Designing a minibinder against a GyrI-like domain-containing protein from Dactylosporangium

Target sequence: MTEVYQLRAADLDSRPSAVVRACLPAGQIAGWLPGALRRVRHELARQHVEPVGPPFVRYAPDEDGIGVDAGYLVSEPIEDNGDVVASGLPGGPAVIAIHVERPAETVDAWQALDDWLWSRGFRASGPPWEYWTDGPEDGSGRGTVDVFLPYRWR

Starting design: MLEELKELLEKFKESFKSLDDGSPIYDALAILFMLLFLVFRALRDSKDDDDDDDDELEKYLKLFKRFMEEYEEVLKENQ

In silico complex, binder last:
């Protein structure tokens, strides 16, 4: 049967990031990710800013497609250069699904995160993001992620 | 209406789980399901508020329909 996810709640610090942004159809995102992350890494090296932890991807609905930010948390804020821009991930409480095999387990993990919030009277405070602890270099969309869902009290 | 949307989400989940996990569309469908669920949650939270705004509900319903259509479109194009 489906593997039971290890859910954790944490209180996060707000953190700066460097990202590349796109608005894409769902079918184009996986192939886009390796190049996007490579561009961020090259710009961080150029600015002598160190990435902190694994790469992340954040999704949001957009008028013309799916908004996607791909990049890294950073040791200090970057200066925008071309399509690599300064951004951030929010602070505050989040519920986390750890070691999710993507994409096969994503649907169950997302439902587990939602159930966790709903049963406690919380609501999502923003879009989720995924830290890629393994992948996504081959452009397949497969890998291992930790999924973060920020929340607040209703 | 929320019951009907929830039933559609379960149907999409079943179709997702029935696919061969080697399918090239598998990642796209997982992303679309996540977005559908985000919109469904926004609709559910909106209806829990006594001050229902018809414009907000219609906006979320339009988003749900759009992602549902993209989901079906992705399935068709990769048959």
């Amino acid at each position: 049967m489906t593997e039971v996810y290890q859910l954790r709640a944490a209180d996060l610090d707000s953190r700066p990031s460097a990202v590349v942004r796109a608005c894409l159809p769902a079918g184009q995102i996986a192939g886009w990710l390796p190049g996007a992350l490579r561009r961020v890494r090259h710009e961080l090296a150029r600015q002598h800013v160190e990435p902190v932890g694994p790469p992340f991807v954040r999704y949001a609905p957009d008028e013309d497609g799916i908004g996607v930010d791909a990049g890294y948390l950073v040791s200090e804020p970057i200066e925008d250069n071309g399509d690599v821009v300064a951004s951030g991930l929010p602070g505050g409480p989040a519920v986390i699904a750890i070691h999710v095999e993507r994409p096969a387990e994503t649907v169950d993990a997302w439902q587990a995160l939602d159930d966790w919030l709903w049963s406690r009277g919380f609501r999502a405070s923003g879009p989720p993001w995924e830290y890629w602890t393994d992948g996504p270099e081959d452009g397949s969309g497969r890998g291992t992620v930790d999924v973060f869902l920020p929340y607040r009290w209703r | 209406m929320l019951e009907e949307l929830k039933e559609l989400l379960e149907k999409f989940k079943e179709s997702f789980k029935s696919l061969d996990d080697g399918s090239p569309i598998y990642d796209a469908l997982a992303i679309l399901f996540m977005l559908l669920f985000l919109v469904f949650r926004a609709l559910r939270d909106s209806k829990d508020d006594d001050d229902d705004d018809d414009d907000e509900l219609e906006k979320y319903l339009k988003l749900f329909k759009r992602f549902m259509e993209e989901y079906e479109e992705v399935l068709k194009e990769n048959q």

All structures and binding effects here are computed, and only experiments could confirm them.

1. Which is predicted to bind more tightly, the F37Y+L38H variant or the starting design? The starting design, by far. In its second helix, Phe37 rests against target Trp110 and Asp114, and Leu38 against target Trp110 and Pro128. The variant cannot be placed reliably. Polar histidine may suit these nonpolar rings poorly, but neither substitution is tested alone. The starting design remains the current lead.

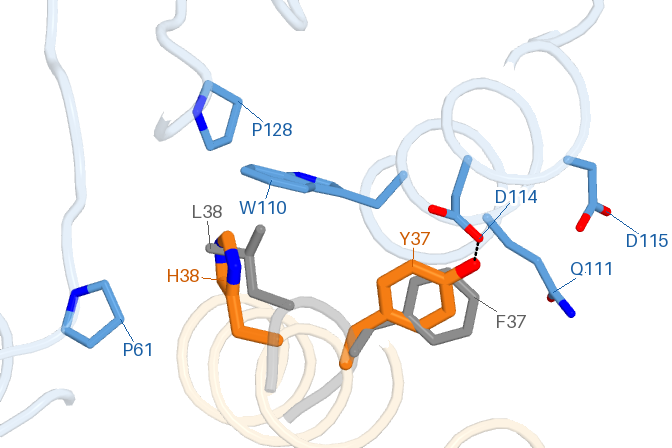
L38H and F37Y near target Trp110, Asp114 and Pro128, with old side chains gray, new ones orange and target residues blue. Here and below, any dashes link polar atoms that lie close in one sampled model; the text goes by what most predictions agree on, which may be fewer bonds.

2. Would S23F+A28I+M34I+F67L make predicted binding worse or better? Much worse, with no dependable binding position. Binder Met34 originally lies against target Tyr59 and Trp110, Ala28 against target Ala26, and Phe67, in the third helix, against target Pro61. Branched isoleucine may fit poorly where flexible methionine or small alanine sits.

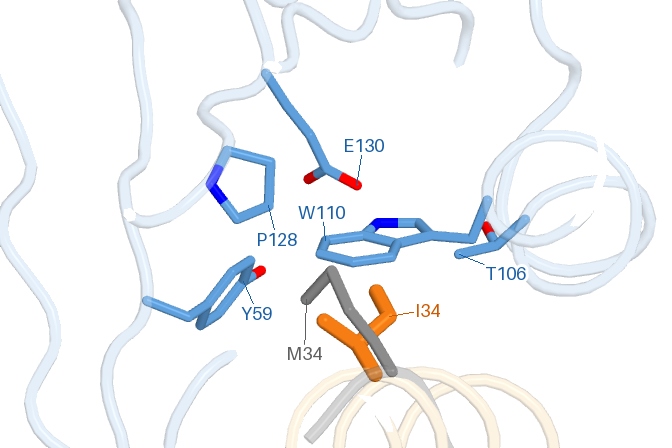
M34I beside target Tyr59 and Trp110.

3. After D21W+I31Q+M34F+F37K, is the binder expected to attach better? No, far less well, and its placement is uncertain. Binder Ile31, which touches target Ile29 and Tyr59, turns polar, Met34 becomes a rigid ring, and Phe37 becomes a charge beside target Trp110. Any of these could spoil the nonpolar fit.

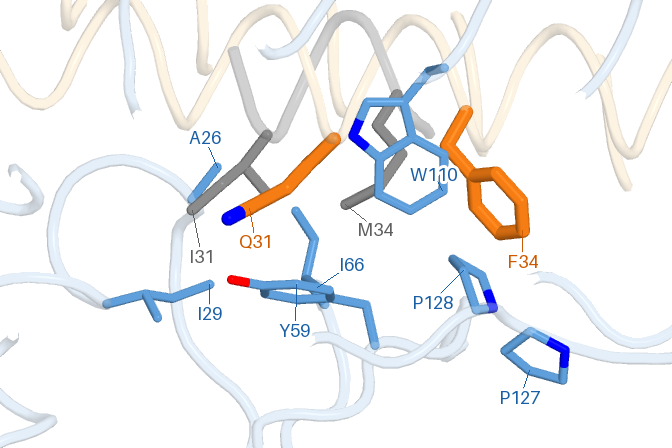
I31Q and M34F near target Ile29, Tyr59 and Trp110.

4. Does F16L+A30M+L32Y+F33I give a better, worse or equivalent binder? A far worse one in the model, with no trustworthy pose. Binder Phe16, in the first helix, and Phe33 both cover target Val107, and both lose their rings. Binder Ala30 and Leu32 grow beside target Thr106 and Ala26, respectively, perhaps crowding them.

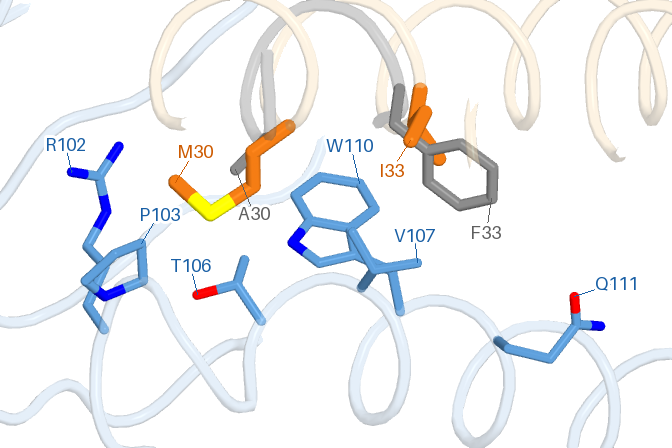
A30M and F33I near target Thr106 and Val107.

5. Is predicted binding stronger or weaker with E10Q+R66K? Much weaker, and no convincing pose emerges. Binder Glu10 only grazes target Gln111, while Arg66 hydrogen-bonds to the backbone of target Glu63. Lysine keeps the charge but lacks arginine's broad hydrogen-bonding group. These contacts hardly explain so large a loss.

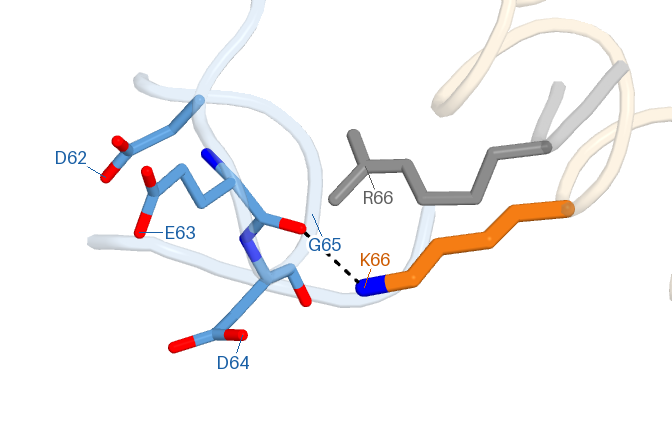
R66K beside the target's Asp62 to Gly65.

6. Is A28G+R41M a gain or a loss for binding? Seemingly a gain, by prediction. Binder Arg41 forms a salt bridge with target Asp114 and hydrogen bonds to the target backbone, whereas Met41 simply rests against Asp114. Gly28 only brushes target Ala26, and binder Phe16 gains contact with target Pro103 and Ala104. Removing a partly buried charge or trimming a side chain may help the helix settle, though the contacts do not decide this. The variant becomes the current lead.

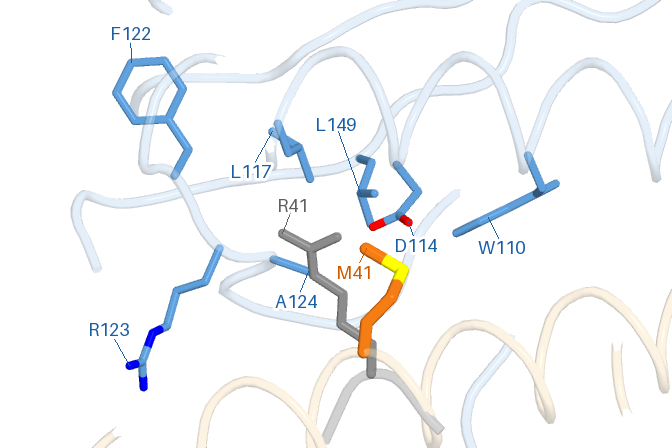
R41M near target Trp110, Asp114 and Leu117.

7. Which should bind more tightly, the I31P+D45Q variant or the current lead? The current lead, in the model. Binder Pro31 keeps isoleucine's contacts with target Ile29 and Tyr59 but trades target Ile66 for Arg102. Gln45 still touches target Arg123, without aspartate's complementary charge. Proline's inability to donate a helical hydrogen bond may also cost something.

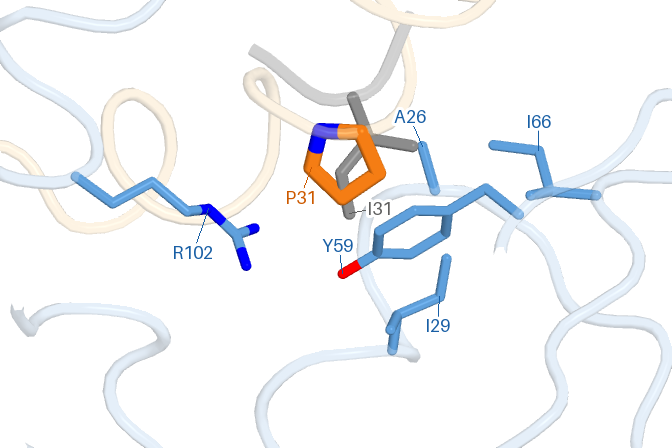
I31P among target Ile29, Tyr59, Ile66 and Arg102.

8. Would A30L+R66Y make the modelled binding worse or better? Worse. Binder Leu30 keeps alanine's contacts with target Pro103 and Thr106 and adds Arg102. Tyr66, however, has no lasting contact, whereas arginine hydrogen-bonds to the backbone of target Asp62 and Glu63. Losing that hold on an acidic turn plausibly outweighs the added packing.

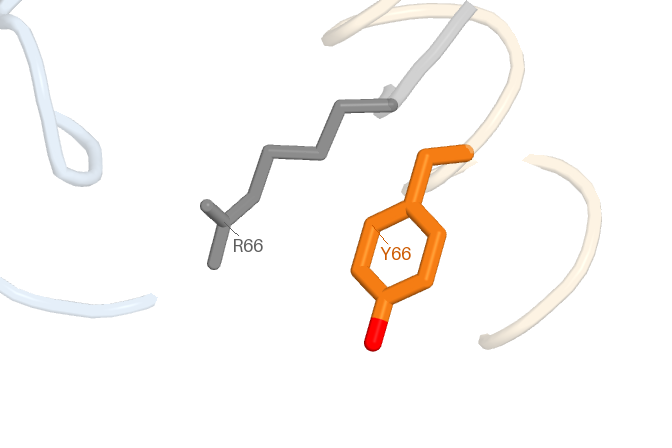
R66Y with the old binder overlaid on the new pose and no target residue near enough to draw.

9. Does the binder attach better after L38Y+M41Y+F67M+E70N? No, it is predicted to attach far less well. Binder Tyr38 extends leucine's contacts to target Ala124, Gly126 and Pro127, and Tyr41 stays against target Asp114. But Met67 leaves target Pro61 for Ala26, and Asn70 loses glutamate's hydrogen bond to the Ala26 backbone. Either the weakened third-helix grip or a poorly accommodated hydroxyl could be responsible.

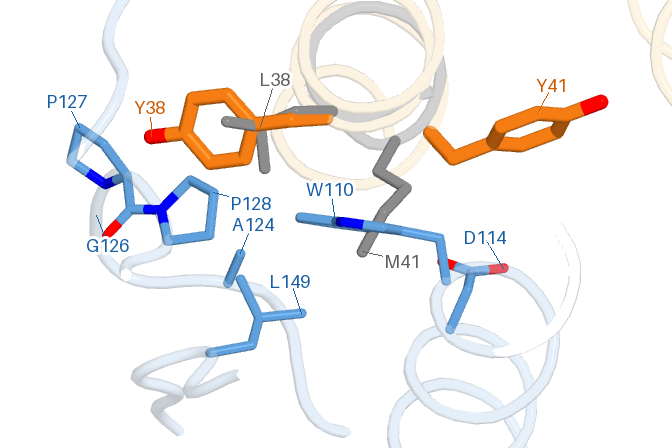
L38Y and M41Y near target Trp110, Asp114 and Pro128.

10. Is P24H+I31L+F33L+R66H better, worse or equivalent? Far worse by prediction, with no reliable placement. Binder Ile31 changes shape against target Ile29, Tyr59 and Ile66, and Phe33 loses its ring over target Val107. Histidine at 66 may be too short for arginine's backbone bonds, while replacing Pro24 may loosen the binder's loop.

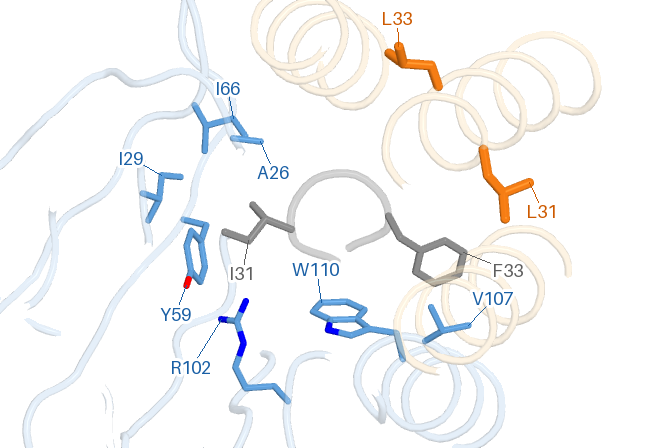
I31L and F33L overlaid on the earlier design's pose, near target Ile29, Tyr59 and Val107.

11. Does F16L+Y26S+R66Y+E70F make computed binding stronger or weaker? Weaker. Binder Leu16 and Ser26 only skim target Val107 and Pro103, where the larger rings sit snugly. Tyr66 and Phe70 lose the backbone hydrogen bonds of arginine and glutamate. The interface apparently loosens on both flanks.

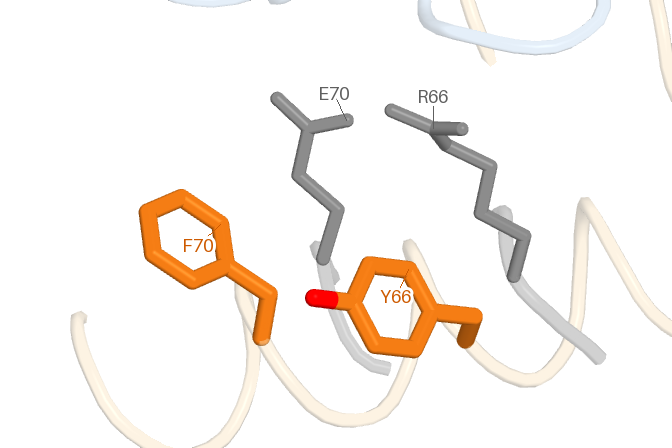
R66Y and E70F with the old binder overlaid on the new pose and no target residue within drawing range.

12. Is S15Q+F33Y+F37Y+L38F a gain or a loss? Seemingly a gain in predicted binding. Binder Phe38 keeps leucine's contacts with target Trp110 and Pro128 and adds Pro61, Gly126, Pro127 and Leu149. Tyr37 retains its packing and adds a hydrogen bond to target Asp114. Tyr33 stays on target Val107, and Gln15 makes no lasting contact. A better-filled nonpolar hollow and the new bond are likely contributors, though neither is isolated. Since F37Y also appears in step 1, histidine looks the likelier problem there. This variant becomes the current lead.

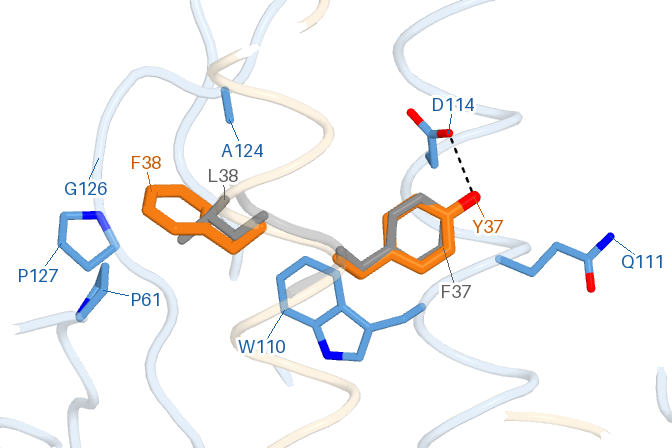
L38F and F37Y near target Pro61, Trp110, Asp114 and Pro127.

13. Which is expected to bind more tightly, the Y37R+R44F variant or the current lead? The current lead. Binder Arg37 forms a salt bridge with target Asp114 but loses tyrosine's contact with Gln111. Phe44 gives up arginine's own bridge to Asp114 and its packing on target Trp118, leaving a backbone hydrogen bond with target Arg154. Relocating the charge apparently fails to repay the lost packing.

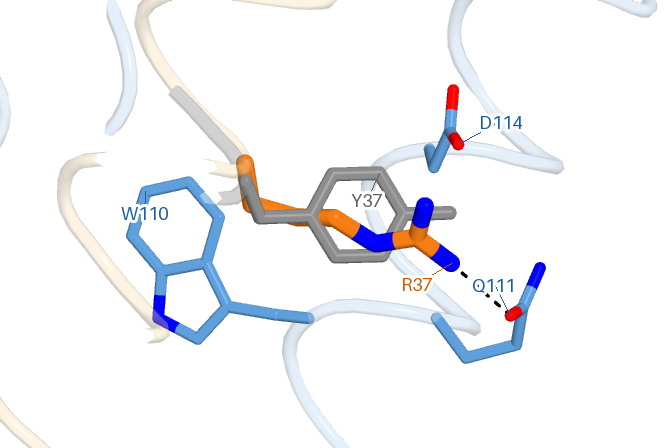
Y37R beside target Trp110, Gln111 and Asp114.

14. Would A30P+Y33W+R44W+S46A leave predicted binding worse or better? Much worse. Binder Pro30 exchanges target Pro103 for Val107 and may distort the second helix. Trp33 still covers Val107, but Trp44 abandons target Asp114 and Trp118 and merely grazes Arg154. As in step 13, the lost salt bridge is a suspect.

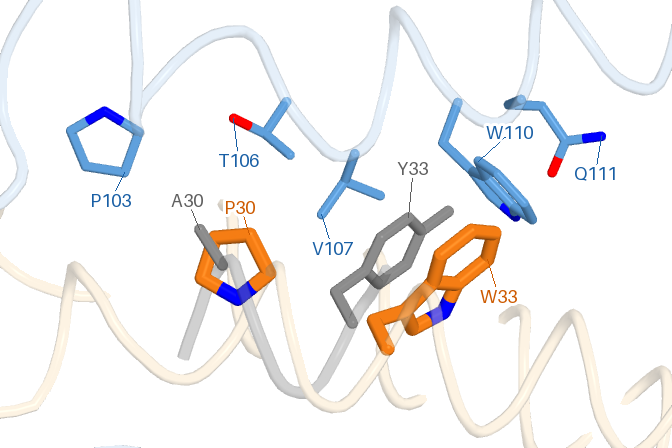
A30P and Y33W near target Pro103, Thr106 and Val107.

15. After L32N+Y33P+Y37F+D48L, should the binder attach better? No, far less well in the model, which finds no dependable pose. Binder Asn32 puts a polar group where leucine meets target Ala26, and Pro33 probably disrupts the helix. Phe37 cannot hydrogen-bond to target Asp114, nor can Leu48 keep the salt bridge to target Arg154.

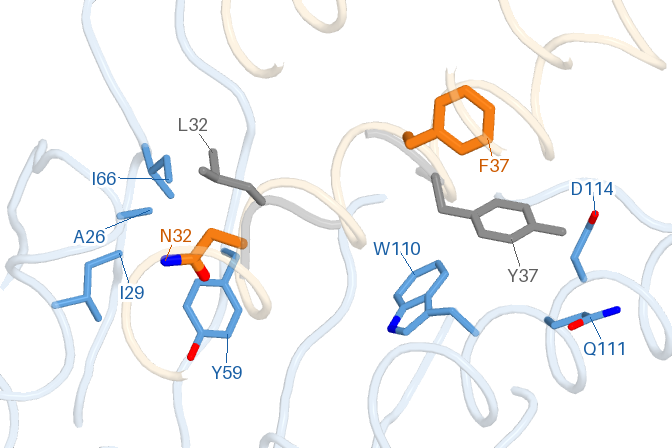
L32N and Y37F overlaid on the earlier design's pose, near target Ala26, Trp110 and Asp114.

16. Is F16H+K17R+G28A+R66P a better, worse or equivalent binder? A worse one, as computed. Binder His16 keeps phenylalanine's contacts with target Ala104 and Val107, while Arg17 retains the salt bridge to target Asp108 but leaves Val107. Ala28 regains contact with target Ala26. Pro66 loses arginine's hold on target Glu63 and may bend the third helix, a plausible cause of the decline.

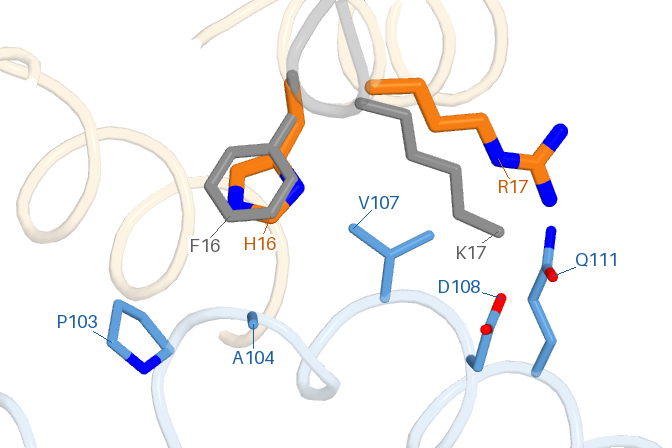
F16H and K17R near target Ala104, Val107 and Asp108.

The best design comes from step 12 and carries S15Q+A28G+F33Y+F37Y+L38F+R41M. It is predicted to bind far better than the starting design, with a confidently modelled interface.

Final design: MLEELKELLEKFKEQFKSLDDGSPIYDGLAILYMLLYFVFMALRDSKDDDDDDDDELEKYLKLFKRFMEEYEEVLKENQ

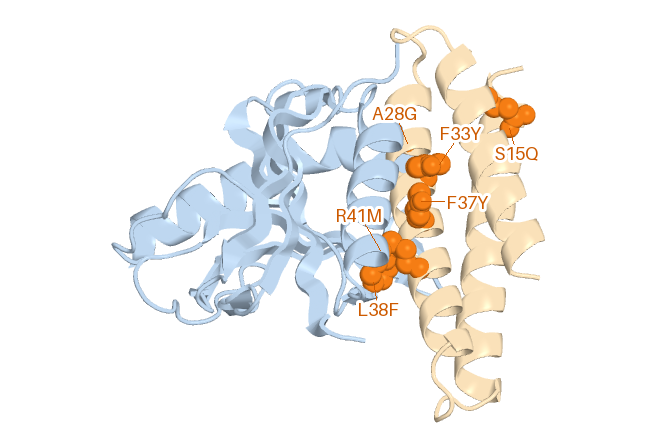
The final complex, with the target pale blue, the binder pale orange and side chains that differ from the start as orange spheres.

The predictions favor an unbroken second helix with a largely nonpolar face. Binder Ile31 and Met34 cover target Tyr59, Phe38 fills the space by target Trp110 and Pro128, and Met41 lies against target Trp110 and Asp114. Tyrosine at binder position 37 combines packing with a hydrogen bond to Asp114. Aromatic rings at binder positions 16 and 33 suit target Val107, and small residues are favored at 28 and 30.

Around this core, the models favor keeping binder Lys17, Asp27, Arg44 and Asp48 paired with target Asp108, Arg102, Asp114 and Arg154, respectively. In the third helix, Phe67 packs against target Pro61, while Arg66 and Glu70 hydrogen-bond to the target backbone. The predictions argue against prolines within the helices, polar residues at binder positions 31 and 38, aromatics at 44 and replacing Arg66. Because every step combines substitutions, each of these preferences remains an inference.